# A helical minibinder against a putative bacteriophage protein from Nocardia

The starting design was an 87-residue minibinder that rested its first and fourth helices against a putative bacteriophage protein from Nocardia.

Target sequence, possibly a single domain: MSDIRVIVTGSRDYPTPEHVHAALTAALFTCCGGPSATLTVVHGACPTGADAFAHEWCQQTDNIVAGVLEEPHPADWDTCTPACYHRPRTNPDGSNRCPAAGPRRNTEMVERGADLVLGFPLDGPRSKSRGTYDCMDKAIGVIPVWFRTPSAHELTEARR

Starting binder: QTGVDRFLERALGVKDPNIRSLAKAFFKVWKEYMKKKKAAGDGDDEEDEEIDAEFKKKALKVIEKKVKEAGGKKTEFLGRLLLVAIQ

A model of the two together, with the target as the first chain:
Amino acid sequence: MSDIRVIVTGSRDYPTPEHVHAALTAALFTCCGGPSATLTVVHGACPTGADAFAHEWCQQTDNIVAGVLEEPHPADWDTCTPACYHRPRTNPDGSNRCPAAGPRRNTEMVERGADLVLGFPLDGPRSKSRGTYDCMDKAIGVIPVWFRTPSAHELTEARR
Amino acid sequence: QTGVDRFLERALGVKDPNIRSLAKAFFKVWKEYMKKKKAAGDGDDEEDEEIDAEFKKKALKVIEKKVKEAGGKKTEFLGRLLLVAIQ
């Protein structure tokens, strides 16, 4: 068990980079591997919010030490699959939009496997963070899931 | 060996002398802490809490001193990472 994989999922509006950074650092220190072990940070490649904070942490940590890898999984918002079950949608620029692309990307991340999922949903109802909870829900029972909202004092284990 | 030990060993090998200096000073305190925890073994809860408190105080002092001396963003970021280790 020399290499560790951690999925970061969270709101694109998540406001607190320190929460994401502290959680990843705690994972680095508690998820020990062998002397050449790597920590791979898996995320949805969103340019804002939790994914961006995870990317930032990876870059800053890489400036100090080796052994942290980044695995971005961008959603293919422009492409539907035969399994798509929605009305046609269009982005403001006129290109195709697939509202199932986000959930499909989340499934891909969870199915590839990880040792831990770190969730960063917004405070309030789950509907404010549907993508985040979609990813977390897919991992519960398969991969340990811990999450923190902006107002929470610490990470909480998600169960069920 | 812990993930903190492994991280510090990697940090000791980097080119930036301020990163090496902070890593070295913190690692010294960390090794003393780990030695005390190991020697205590099945010590009572009050002994463990005192060892933890002494470590946190020494580690915070080292981080604050080295970050202030260096003044750079990389050293500040390393300080923030090490704060997690003393939680």

From helix 1, Val4 and Phe7 covered a hydrophobic patch formed by target Leu28, Phe29 and Val65, while Arg6 and Arg10 hydrogen-bonded to the backbone of nearby target loops. From helix 4, Phe77 and Leu78 lay around target Ile64, and Leu81, Val84 and Ala85 followed the target helix from Ala22 to Phe29. All structures and outcomes here were computed, and none was tested experimentally.

## Variant 1: T2F

Binder Thr2, in the N-terminal loop, had no stable contact with the target. With phenylalanine there, the predicted effect was strongly negative. The binder could no longer be placed reliably on the target, so there were no contacts to explain why.

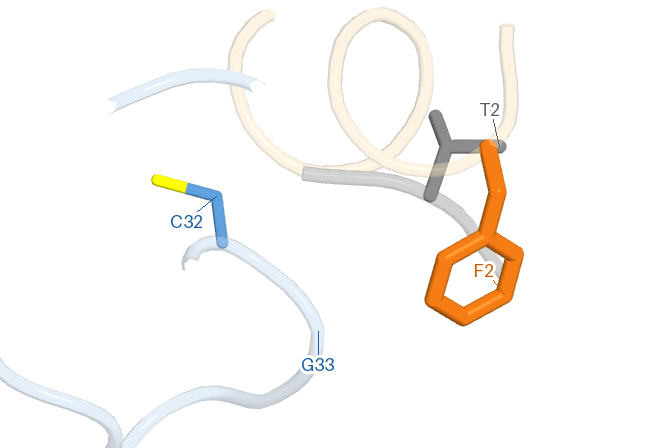
T2F near target Cys32 and Gly33, with the old side chain in gray, the new one in orange and target residues in blue. Only one of the repeated predictions is pictured each time, with dashes for its possible hydrogen bonds; only those that persist from model to model count as bonds in the text.

## Variant 2: R6F

Arg6 in binder helix 1 lay along target Gly33, Gly34 and Pro35, hydrogen-bonding to the glycine backbones. Phenylalanine left predicted binding about the same and was not kept. The ring covered the same stretch, and binder Arg10 picked up a bond to Gly34, which may have compensated for those lost.

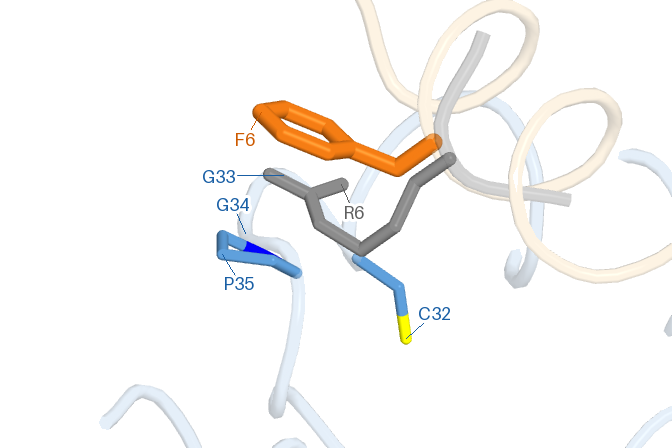
R6F beside the target loop from Cys32 to Pro35.

## Variant 3: L81M

Leu81 in binder helix 4 rested against target Thr25. Methionine was predicted to boost binding greatly, and this variant became the current lead.

Met81 kept Thr25 and also reached target Thr61, bridging two target helices. Its longer, unbranched chain probably filled space that leucine could not. Elsewhere, binder Lys74 met target Asn63, and binder Arg10 lost its bond to target Ala66.

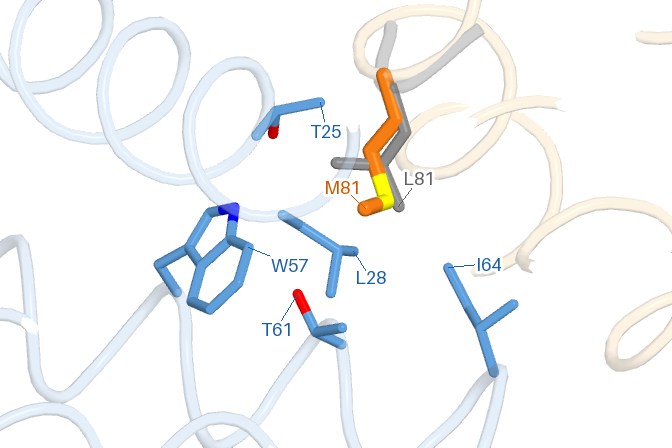
L81M among target Thr25, Leu28, Trp57, Thr61 and Ile64.

## Variant 4: V4W

Val4, early in binder helix 1, leaned on target Phe29. The tryptophan variant came out far behind the current lead in the prediction. No trustworthy bound arrangement emerged. The indole may have been too bulky beside Phe29, but that remained a guess.

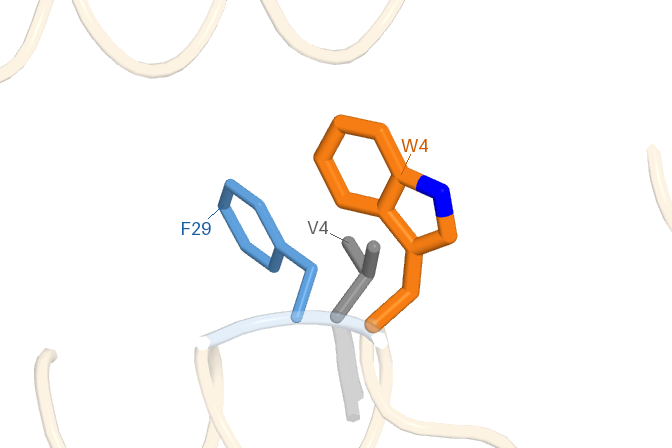
V4W next to target Phe29.

## Variant 5: V84F

Val84 in binder helix 4 nestled among target Ala22, Thr25, Ala26 and Phe29. On replacement with phenylalanine, the modelled interface deteriorated sharply. The ring retained Ala22 and Thr25 but lost Ala26 and Phe29, suggesting that this shallow site could seat only a compact side chain.

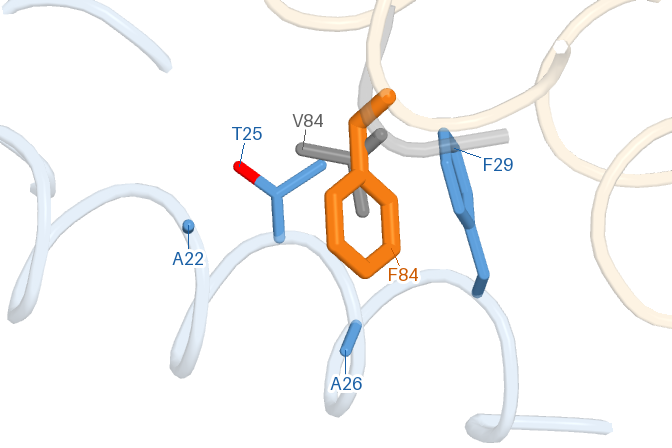
V84F with target Ala22, Thr25, Ala26 and Phe29.

## Variant 6: V14N

Val14, in the binder loop after helix 1, only grazed target Ile64 and Val65. Asparagine made a better predicted binder, and the replacement joined L81M in the current lead.

Asn14 hydrogen-bonded to the backbone of target Asn63 and Ile64, and binder Phe7 gained contact with Ile64. A target helix ends here, and helix ends tend to expose backbone groups, which probably suited an amide better than a marginal hydrophobic contact.

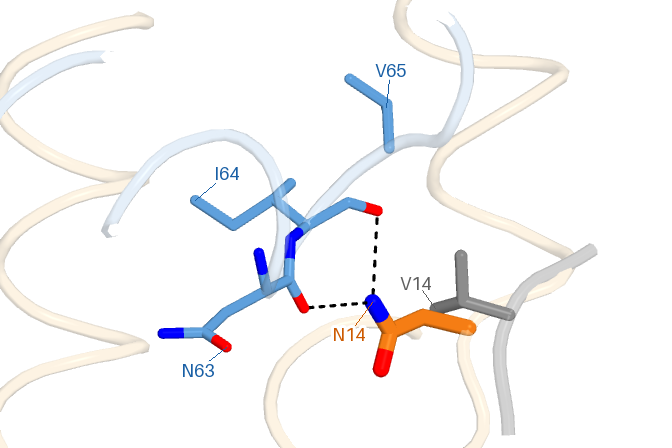
V14N alongside target Asn63, Ile64 and Val65.

## Variant 7: F7Y

Phe7 in binder helix 1 now sat among target Leu28, Phe29, Ile64 and Val65. Tyrosine was predicted to diminish binding severely. Of those partners, Tyr7 kept only Leu28, and among other shifts binder Val84 lost target Phe29. The site seemed closely matched to phenylalanine, with little room for an added hydroxyl that would also be costly to bury.

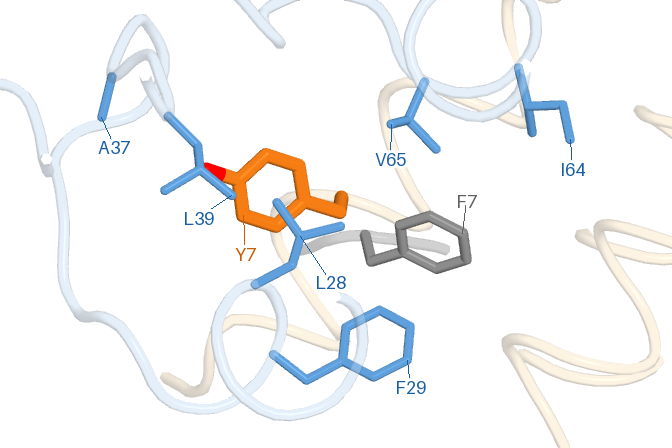
F7Y with target residues including Leu28, Phe29, Ile64 and Val65.

## Variant 8: I19A

Ile19 in binder helix 2 made only glancing contact with target Ile64. Trimming it to alanine gave a poorer predicted binder. Ala19 had no persistent target contact, and binder Arg10 lost its bond to target Ala37. These small changes explained little, although isoleucine may also have supported the binder's own fold.

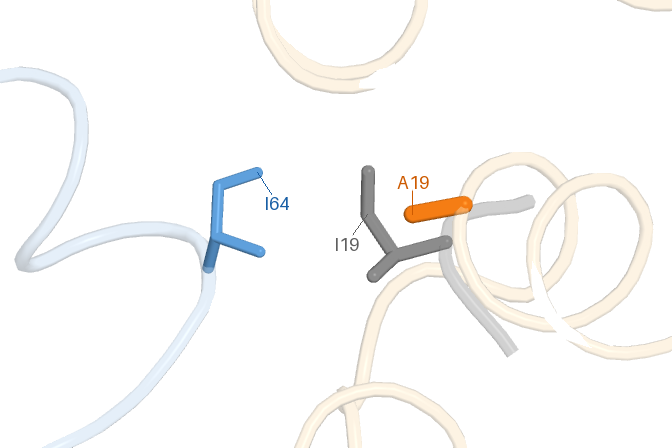
I19A near target Ile64.

## Variant 9: L78V

Leu78 in binder helix 4 lay against target Ile64. The predicted effect of valine was negative. Val78 still touched Ile64, but over in helix 1, Arg6 lost target Gly33 and Phe7 lost target Leu28. A shorter, beta-branched residue, less suited to a helix, may have altered how the whole binder sat.

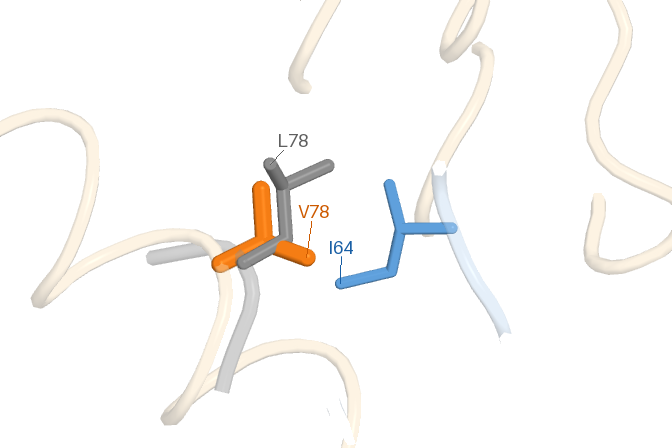
L78V beside target Ile64.

## Variant 10: F77W

In the current lead, Phe77 of binder helix 4 contacted target Trp57 and Gln60. Tryptophan came out roughly level in the prediction and was not carried forward.

Trp77 kept those partners, reached target His21 and hydrogen-bonded to target Thr61, while binder Arg10 lost its bond to target Gly34. There appeared to be room for a larger ring, but the additional contacts brought no net advantage.

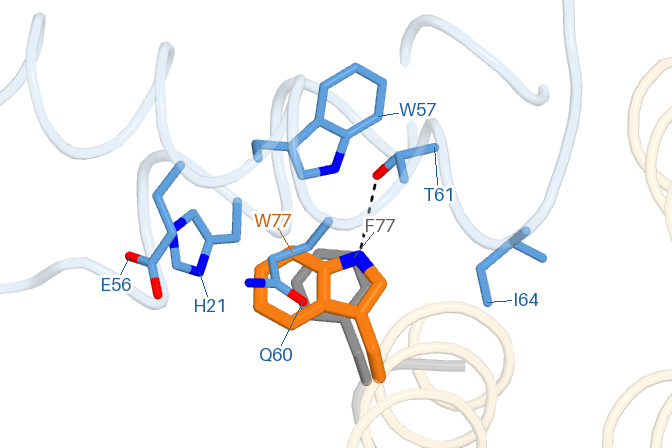
F77W with target residues including His21, Trp57, Gln60 and Thr61.

## Variant 11: K74A

Lys74 in binder helix 4 rested on target Asn63. Predicted binding was essentially unchanged with alanine, so lysine stayed. Ala74 merely brushed target Asn63 and Ile64, while binder Ile19 settled against Ile64. The lysine contact was probably peripheral and easily offset.

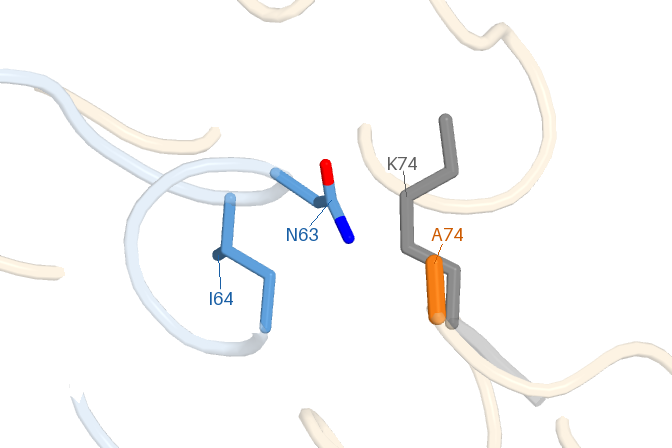
K74A near target Asn63 and Ile64.

## Variant 12: A11M

Ala11 in binder helix 1 lightly touched target Ile64 and Val65. With methionine in its place, the modelled interface deteriorated.

Met11 engaged both residues more fully, but binder Phe7 lost Ile64. Binder Arg6 and Arg10 also lost their bonds to target Gly33 and Gly34, although Arg10 gained one to Ala66. The extra bulk may have nudged helix 1 out of position.

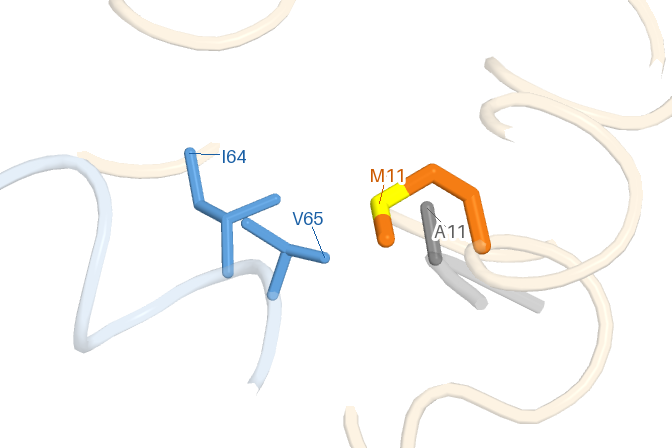
A11M facing target Ile64 and Val65.

## Variant 13: R10W

Arg10 in binder helix 1 hydrogen-bonded to the backbone of target Gly34 and Ala37 and lay against Val65. The tryptophan variant came out behind in the prediction.

Trp10 kept the Val65 contact without the bonds, and binder Arg6 lost its bond to target Gly33. A flexible, polar side chain probably suited this exposed backbone better than a rigid indole.

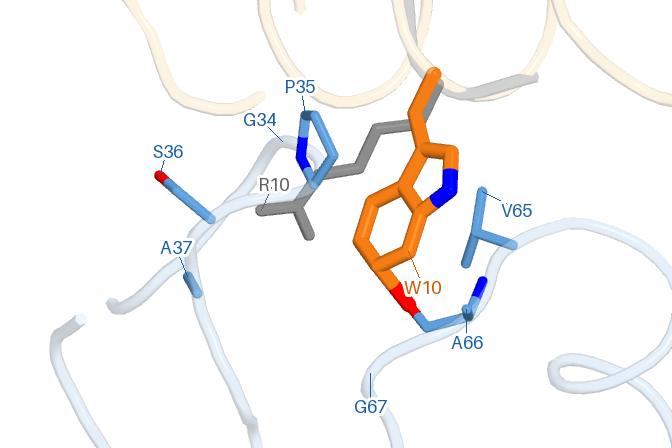
R10W with the target segments Gly34 to Ala37 and Val65 to Gly67.

## Variant 14: F7I

This replacement returned to binder Phe7, surrounded by target Leu28, Phe29, Ile64 and Val65. Isoleucine made a far poorer predicted binder. Ile7 kept all but Ile64, and binder Val84 again lost target Phe29. Taken with tyrosine, this suggested that the site needed phenylalanine's particular size and flat shape, with neither hydrophobicity nor aromaticity sufficient alone.

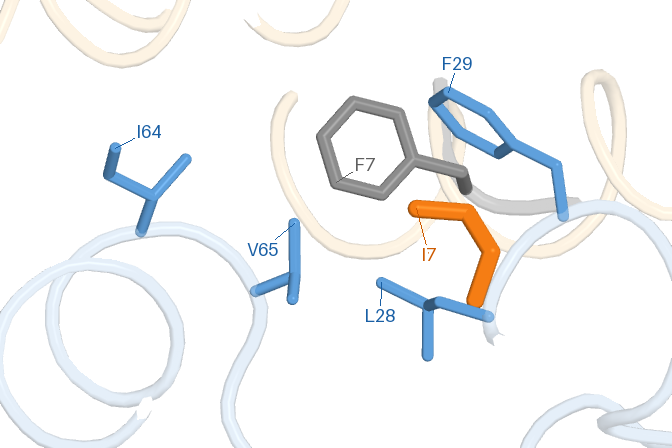
F7I among target Leu28, Phe29, Ile64 and Val65.

## Variant 15: V84T

Binder Val84 still contacted target Ala22, Thr25, Ala26 and Phe29. The predicted effect of threonine was about neutral, and valine was retained.

Thr84 held all but Ala22. Threonine closely resembles valine in shape, so size seemed to matter more here than strict hydrophobicity. Binder Arg10 lost its bonds to target Gly34 and Ala37 without evident cost, a caution against blaming R10W's result on those bonds alone.

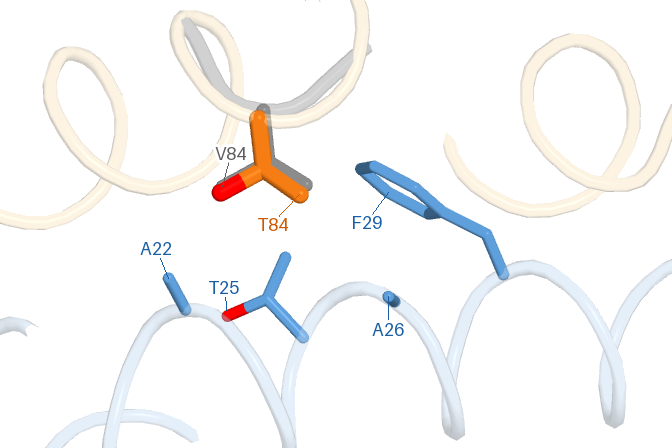
V84T with target Ala22, Thr25, Ala26 and Phe29.

## The overall best design and what the target wants

The best design carried L81M and V14N. It was a far better predicted binder than the start, with a confidently modelled interface.

Final binder: QTGVDRFLERALGNKDPNIRSLAKAFFKVWKEYMKKKKAAGDGDDEEDEEIDAEFKKKALKVIEKKVKEAGGKKTEFLGRMLLVAIQ

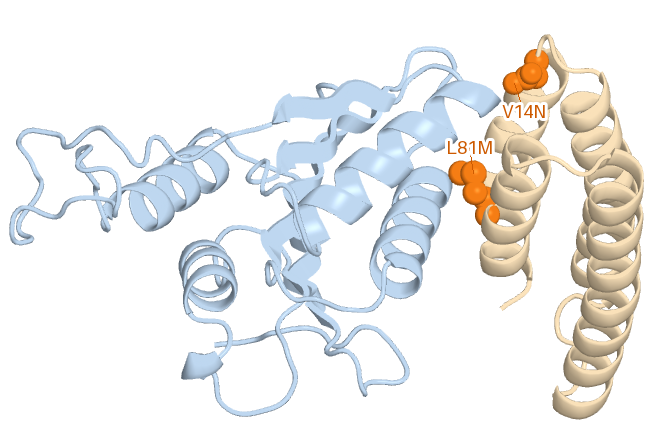
The whole final complex, with the target in pale blue, the binder in pale orange and the changed side chains, Asn14 and Met81, as orange spheres.

The predictions favor a closely fitted hydrophobic centre: phenylalanine at binder position 7 among target Leu28, Phe29, Ile64 and Val65, methionine at 81 spanning Thr25 and Thr61, and leucine at 78 against Ile64. Binder position 84 does best with a compact residue, valine or threonine, and 19 prefers isoleucine to alanine.

At the rim, they favor polar side chains facing target backbone, namely asparagine at binder position 14 and arginine at 10. Other binder positions are more tolerant: 6 accepts phenylalanine, 74 alanine and 77 tryptophan, all without predicted gain.

They argue against bulky replacements at binder positions 2, 4, 10, 11 and 84, against shortening Ile19 or Leu78, and against even conservative changes to Phe7. On this surface, an added contact is not expected to help if it unseats the residues already fitted around it.